# Shaping a nanobody against a putative pterin-4-alpha-carbinolamine dehydratase

The site on this putative pterin-4-alpha-carbinolamine dehydratase posed a mixed chemical problem. Nonpolar side chains lay beside exposed backbone groups and charges of both signs, so a binder had to cover oily surface without leaving polar atoms buried and unpaired.

Target sequence: MPRLSEAEIAEQLAQRPDWSLENNEIVRTFRLANFPAAIAFVTHVAFLAEAAGHHPDIDIRYNRVRLALTTHDAGGLTEKDFALAAAIDEIMG

Starting nanobody: QVQLQESGGGLVQAGGSLRLSCAASGRTSGLKTMGWFRQAPGKEREFVAAIQLIYGALYDADSVKGRFAISRDNAKNTVYLQMNSLKPEDTAVYYCAASSGRGPYDNPERYAYWGQGTQVTVSS

This is the structural model for those sequences.
């Protein structure tokens, strides 16, 4: 998967305003009702990631879940990162 | 087909607290989000807070962060707005809203269902 240019990244992020660019990653933090809800959400994300063959970094702090996406093999962001971000956004409606 | 009923409004002194409730009834199985908006006289309706009903994702406006908290009960047909450290500028009619659709959580057009509102008055 080829690394996206800065212009392509900007175009993709315009479509996904809840995600932000941080150090060659796209990041979104979710605040859930409680810890079990955070774990359930992460489990849902895990199924999406496994089906996509592409996995986020996941940081769970009680009811806060930080998801970070990048493509290490490409040294930056690819279409895989934004495709998974879109699927994750669909969980929330 | 979905009815929303707010309660818990009233008069309170600055620095005080109130807890608003919103009970949803009718065909609630398709609801995805519930939230609170407020409207002061002469102002546009303002987003306060919302909760996503599947995983409980929480959203709140910057003006109320750290002071207001949205939550839901285990029965999932009632949401609450806990309002602490109240200020005179929080005086408004507070509306419960619910959505089965998509869109930004802070956009009133996302929400198809609205309650009648409950008055909150914060005196100095």
């Amino acid at each position: 998967m080829p690394r996206l240019s800065e212009a392509e990244i900007a175009e993709q992020l315009a479509q996904r305003p809840d995600w932000s660019l941080e150090n060659n990653e796209i990041v979104r933090t979710f605040r859930l009702a409680n810890f079990p809800a955070a774990i359930a959400f992460v489990t849902h994300v895990a199924f999406l990631a496994e089906a996509a063959g592409h996995h986020p970094d996941i940081d769970i702090r009680y009811n806060r879940v930080r998801l970070a996406l990048t493509t290490h093999d490409a040294g930056g962001l690819t279409e895989k990162d934004f495709a998974l971000a879109a699927a994750i956004d669909e969980i929330m409606g | 087909q979905v009815q929303l009923q707010e309660s818990g409004g009233g008069l309170v002194q600055a620095g005080g607290s109130l807890r608003l409730s919103c009970a949803a009834s009718g065909r609630t199985s398709g609801l995805k989000t519930m939230g609170w908006f407020r409207q002061a006289p002469g102002k546009e309706r303002e987003f306060v807070a919302a909760i996503q009903l599947i995983y409980g994702a929480l959203y709140d406006a910057d003006s109320v962060k750290g002071r207001f908290a949205i939550s839901r009960d285990n029965a999932k047909n009632t949401v609450y707005l806990q309002m602490n450290s109240l200020k005179p500028e929080d005086t408004a009619v507070y509306y419960c809203a619910a959505s089965s659709g998509r869109g930004p959580y802070d956009n009133p057009e996302r929400y198809a269902y609205w309650g009648q509102g409950t008055q909150v008055t914060v005196s100095s």

Every structure and outcome described here was computed, not measured. Residues are numbered sequentially along each chain, without an antibody numbering scheme.

In the starting model, the nanobody's CDR2 loop lay against target helix residues A40, F41, H44, I91 and M92 and paired with the backbone of target R31 and A33. Framework residue D60 formed a salt bridge with target R31, as did CDR3 residue R102 with target E90. Each design was built from the best one so far, called the baseline, and compared with it.

## Design 1: Y55T/A57W

In CDR2, Y55 had rested against target A40, F41, H44 and I91 and hydrogen-bonded to H44, while A57 touched target M92. The prediction labelled Y55T/A57W affinity-reducing.

The nanobody could no longer be placed reliably. Losing the aromatic ring, crowding a small position with tryptophan, or both could have been responsible.

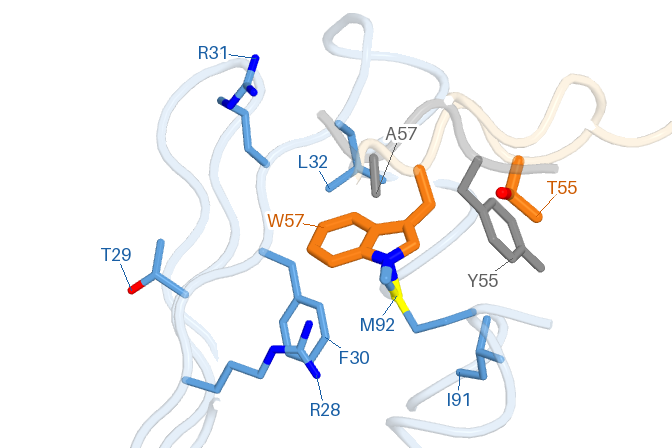
Y55T/A57W near target R31, L32, I91 and M92, with old side chains in gray, new ones in orange and target residues in blue. In every panel, a dashed line is a polar contact in that particular model; the discussion ignores those that don't recur across predictions.

## Design 2: Y105R

Y105, in CDR3, had made no consistent contact with the target. Engineered into the baseline, Y105R tightened predicted binding and was carried forward.

The arginine formed a salt bridge with target D18 and a hydrogen bond to the backbone of target G93. These polar contacts apparently outweighed its closeness to the positive target R28 and the loss of packing between binder A57 and target M92.

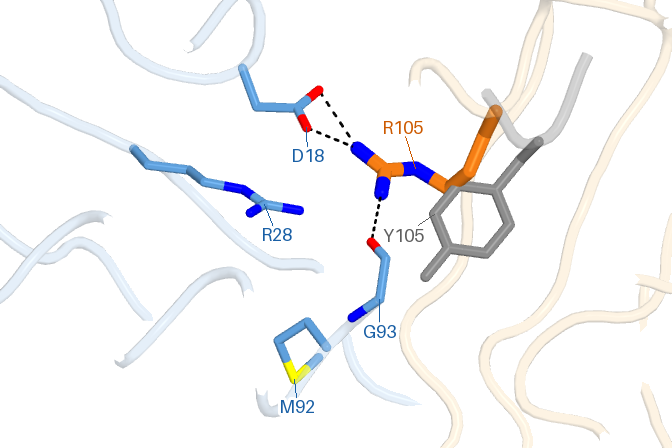
Y105R with target D18, R28, M92 and G93.

## Design 3: I54R

CDR2 residue I54 had lacked a regular partner on the target. For predicted affinity, I54R was likely a wash, and it was not kept.

The arginine only grazed target H44, while binder A57 regained its packing against target M92. Position 54 seemed peripheral enough to accept a charge without profiting from it.

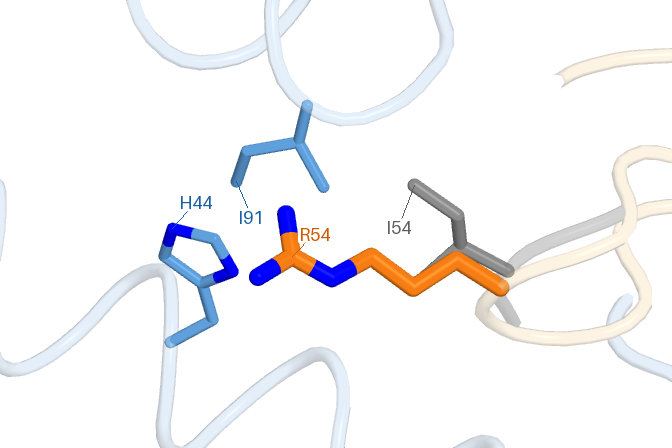
I54R with target H44 and I91.

## Design 4: G101S

G101 sat in CDR3 without engaging the target. With G101S, the nanobody was predicted to bind much like the baseline, so glycine stayed.

Serine found no partner either, which probably explained the indifference. Elsewhere, binder K65 came near the like-charged target R31 with no evident net cost.

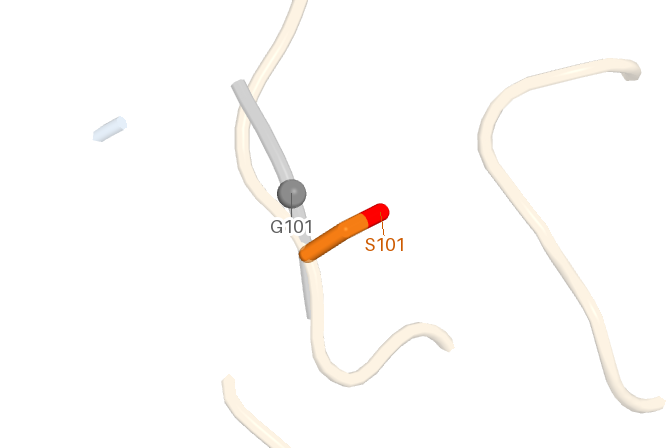
G101S, with no target residue close enough to be drawn.

## Design 5: Y59V

In the baseline, Y59 of CDR2 hydrogen-bonded to target R28. Here is what Y59V did: it lowered predicted affinity sharply.

No dependable bound arrangement emerged. Valine has neither the reach nor the hydroxyl of tyrosine, so the lost bond was a plausible cause, although the ring may also have supported the loop.

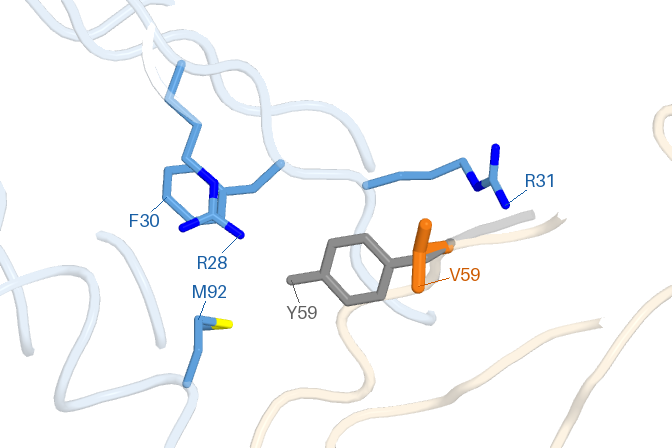
Y59V with target R28, F30, R31 and M92.

## Design 6: R105H

Binder R105 had paired with target D18 and bonded to the backbone of target G93, close to target R28. R105H was classed as affinity-reducing in the prediction.

Histidine made no lasting contact, and renewed packing of binder A57 against target M92 did not compensate. Shorter and mostly uncharged at neutral pH, histidine was probably a poor stand-in for arginine here.

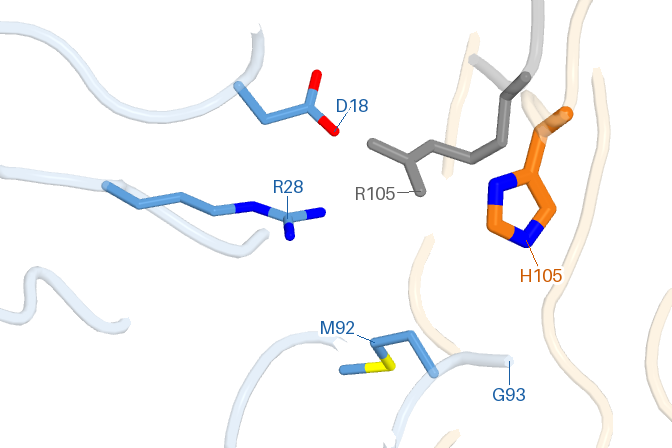
R105H with target D18, R28, M92 and G93.

## Design 7: A57G

A57 of CDR2 only brushed target R31, L32 and M92 in the baseline. Introducing A57G preserved predicted binding, and alanine was retained.

Glycine kept the same faint contacts, and binder K65 again approached target R31. The alanine methyl group apparently contributed little in this setting.

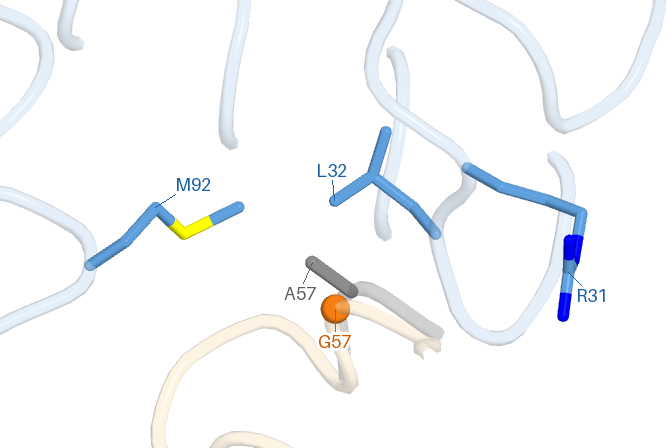
A57G with target R31, L32 and M92.

## Design 8: P104M

P104, in CDR3, had no persistent contact with the target. P104M was likely neither a gain nor a loss in computed affinity, and it was left behind.

Methionine reached target P17 and packed against it. A new contact need not pay, and here the cost of ordering a flexible side chain may have cancelled a small hydrophobic gain.

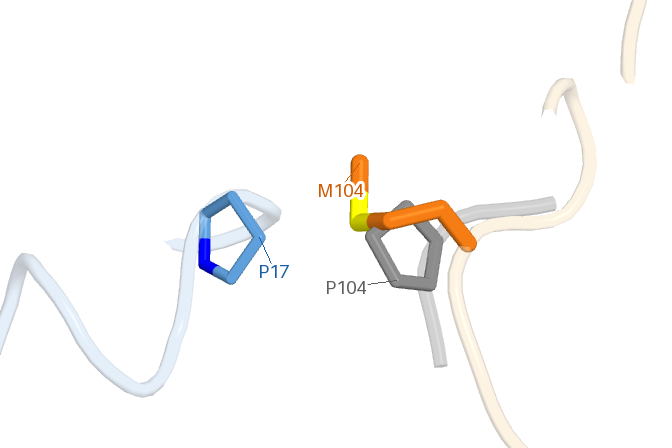
P104M with target P17.

## Design 9: Y59E/R102D

Y59 in CDR2 had hydrogen-bonded to target R28, and R102 in CDR3 had lain against target E90 in a salt bridge. With Y59E/R102D, the nanobody was expected to bind far more loosely.

The model gave no trustworthy placement. Aspartate would put negative charge near the acidic target E90, while glutamate removed a tyrosine already found to be sensitive. Their separate effects could not be told apart.

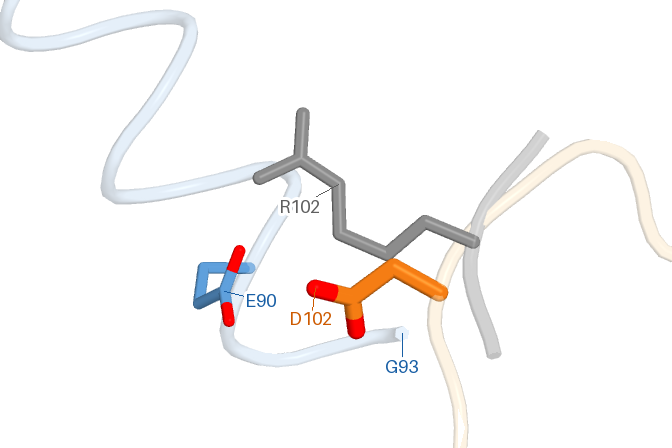
R102D with target E90 and G93.

## Design 10: Y55V

Binder Y55 had nestled among target A40, F41, H44, I91 and M92, with a hydrogen bond to H44. The effect of Y55V was a large drop in predicted affinity.

The complex could not be modelled with confidence. Valine is hydrophobic, but it was probably too short to cover this helical surface, and its side chain cannot hydrogen-bond.

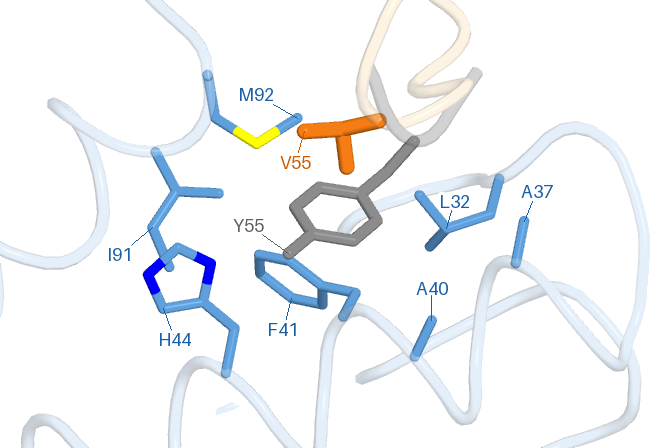
Y55V with target A40, F41, H44, I91 and M92.

## Design 11: R105K

This edit kept the positive charge of binder R105, which had linked target D18 and the G93 backbone while lying near target R28. The computed verdict on R105K was affinity-reducing.

Lysine held the bond to target G93 but missed D18, and binder Y55 lost its packing against target H44. Charge alone seemed insufficient. Arginine's longer, forked side chain may have been better able to span the site.

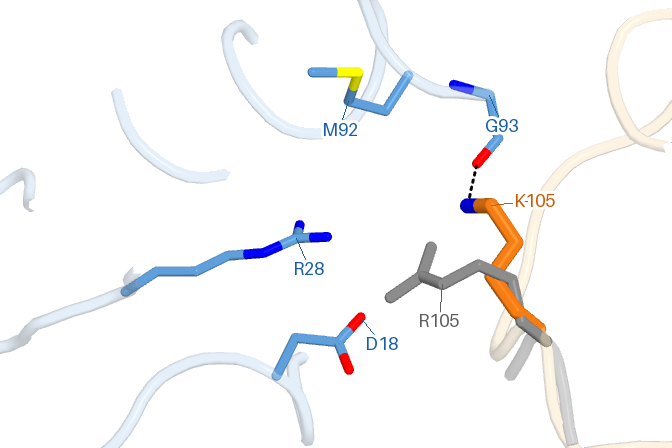
R105K with target D18, R28, M92 and G93.

## Design 12: Y55W

A larger aromatic replaced binder Y55, which had contacted target A40, F41, I91 and M92 and both packed against and hydrogen-bonded to H44. Built into the baseline, Y55W greatly loosened predicted binding.

No convincing binding geometry was found. Taken with the valine result, this suggested that the site suited tyrosine's particular shape and hydroxyl, and that greasiness or aromatic bulk could not substitute.

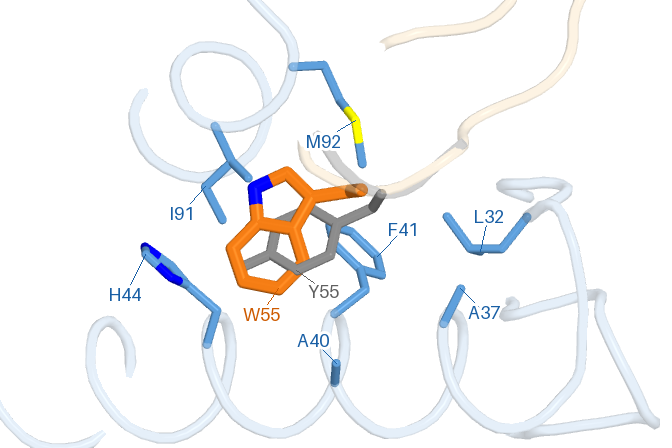
Y55W with target A40, F41, H44, I91 and M92.

## Design 13: K32N

Binder K32, in CDR1, had only skimmed target E90. By prediction, K32N was likely a wash, and the baseline stood.

Asparagine lightly touched target G93. Binder R105 lost its salt bridge to target D18, but also moved clear of target R28 and bonded to the backbone of target M92. Binder A57 packed against that methionine, and binder K65 neared target R31. These shifts may have balanced, suggesting that arginine 105 had more than one useful position.

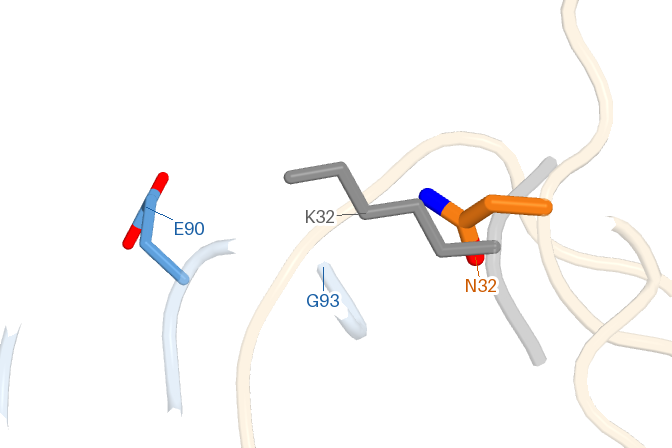
K32N with target E90 and G93.

## Design 14: Q52I/R102K

Q52 in CDR2 had touched target M92 and hydrogen-bonded to the backbone of target I91. R102 in CDR3 had packed and paired with target E90. With Q52I/R102K, the nanobody was predicted to bind more tightly, and this became the baseline.

Isoleucine gave up the hydrogen bond but stayed against target M92, while lysine kept the salt bridge and packed against target G93. Binder Y55 gained a backbone hydrogen bond with target A33, and binder A57 returned to target M92. A nonpolar neighbour may have suited the methionine better, but neither edit was tested alone, so the credit belonged to the pair.

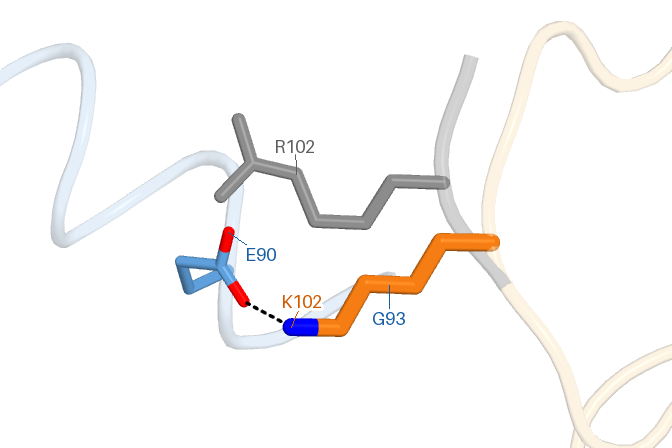
R102K with target E90 and G93.

## Design 15: Y59E/R105L

Binder Y59 had hydrogen-bonded to target R28, and binder R105 had sat near that arginine while bridging to target D18. Here is what Y59E/R105L did: it lowered modelled affinity steeply.

Glutamate did not pair with target R28 despite its opposite charge, and merely grazed target R31. Leucine found no stable partner. Both positions lost polar contacts, and either loss could have driven the decline.

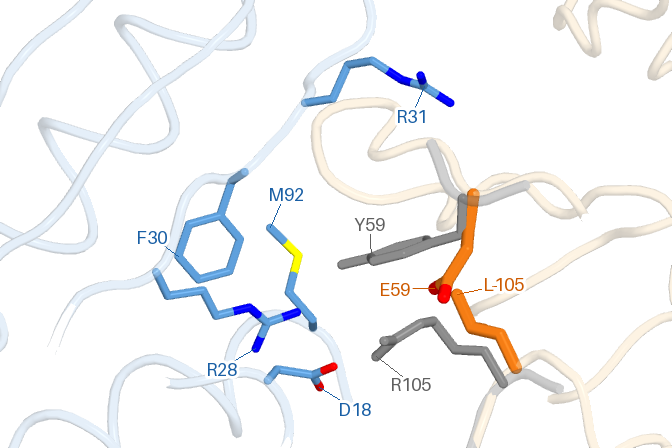
Y59E/R105L with target D18, R28, F30, R31 and M92.

## Design 16: T33A

Binder T33, in CDR1, had made no sustained contact with the target. The prediction marked T33A as affinity-enhancing, and it joined the baseline.

Alanine did not engage the target either, although binder Y55 gained packing against target L32. The smaller side chain may have let CDR2 settle differently, but direct contacts did not explain the gain.

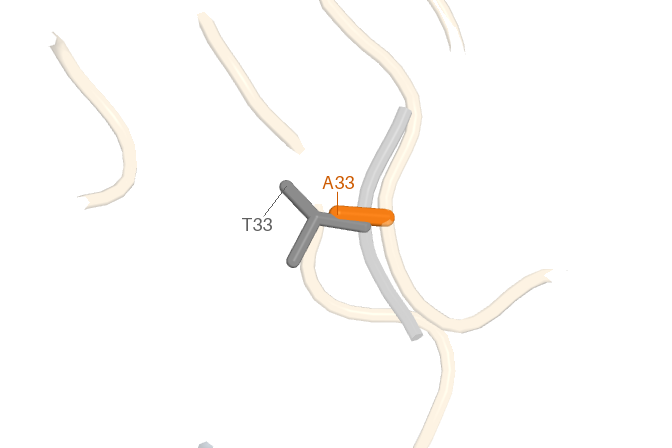
T33A, with no target residue near enough to be drawn.

## Design 17: I52N/A57R

I52 and A57 of CDR2 had both leaned on target M92. Engineered into the baseline, I52N/A57R severely weakened predicted binding.

The nanobody's position on the target became uncertain. A polar amide and a bulky cation were probably poor company for methionine, though the share of each edit was unknown.

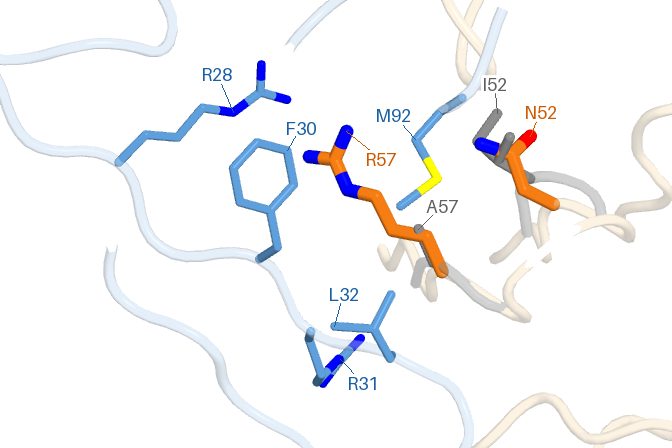
I52N/A57R with target R28, F30, R31, L32 and M92.

## Design 18: I54R/R105Y

Binder I54 had made glancing contact with target I91 and M92, while binder R105 paired with target D18 near R28. I54R/R105Y was likely a major setback for computed affinity.

R54 hydrogen-bonded to the backbone of target I91, and binder Y55 gained packing against target M92. Y105, however, only brushed target M92 and G93. Designs 2 and 3 pointed to the loss of arginine 105 as the likelier cause, although they had used earlier baselines.

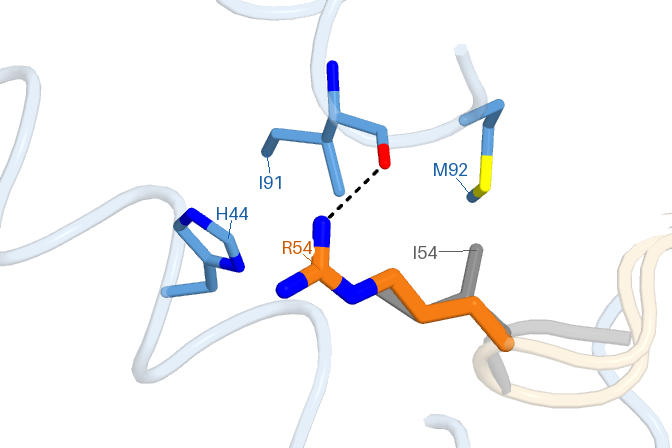
I54R with target H44, I91 and M92.

## Design 19: A57P/L58I

In CDR2, A57 had touched target M92, and L58 had lain against target R31 with a hydrogen bond between their backbones. With A57P/L58I, the nanobody was predicted to bind much more loosely.

Proline packed against target L32 and M92, and isoleucine kept the packing and backbone bonding with target R31, so the contacts did not account for the loss. Proline and a beta-branched neighbour both restrict the backbone and may have strained this segment.

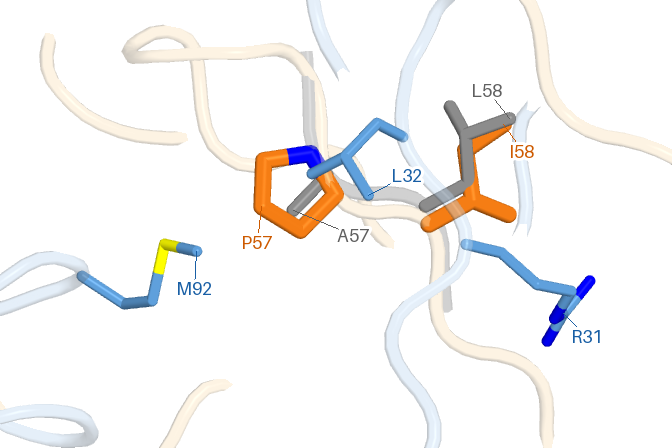
A57P/L58I with target R31, L32 and M92.

## The final design

Design 16 was the best overall. It carried T33A/Q52I/R102K/Y105R, had a confidently modelled interface, and was predicted to bind far better than the starting nanobody.

Final sequence: QVQLQESGGGLVQAGGSLRLSCAASGRTSGLKAMGWFRQAPGKEREFVAAIILIYGALYDADSVKGRFAISRDNAKNTVYLQMNSLKPEDTAVYYCAASSGKGPRDNPERYAYWGQGTQVTVSS

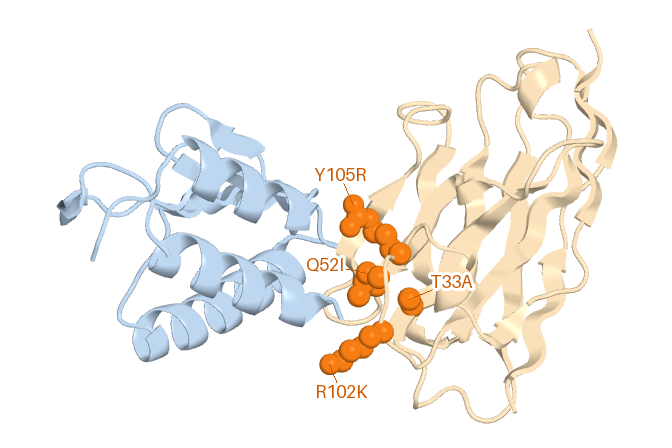
The whole final complex, with the target in pale blue, the binder in pale orange and side chains that differ from the start as orange spheres.

## What this target wants from a binder

The predictions favored an interface centred on CDR2. Tyrosine at binder position 55 covered the helical patch and hydrogen-bonded to target H44, and tyrosine at 59 reached target R28. The backbones of binder residues 55, 56 and 58 paired with target A33 and R31. Target M92 was best matched by nonpolar isoleucine at 52 and a small residue at 57.

Around this core, the favored designs placed complementary charges: binder D60 for target R31, lysine or arginine at 102 for target E90, and specifically arginine at 105 for target D18. Alanine at binder position 33 also helped, apparently indirectly, while the single edits at 32, 54, 101 and 104 made little difference.

The predictions argued against replacing either tyrosine or arginine 105, even where the substitute was chemically similar. On the weaker evidence of paired edits, they also discouraged bulk or proline at 57, asparagine at 52, isoleucine at 58 and an acid at 102.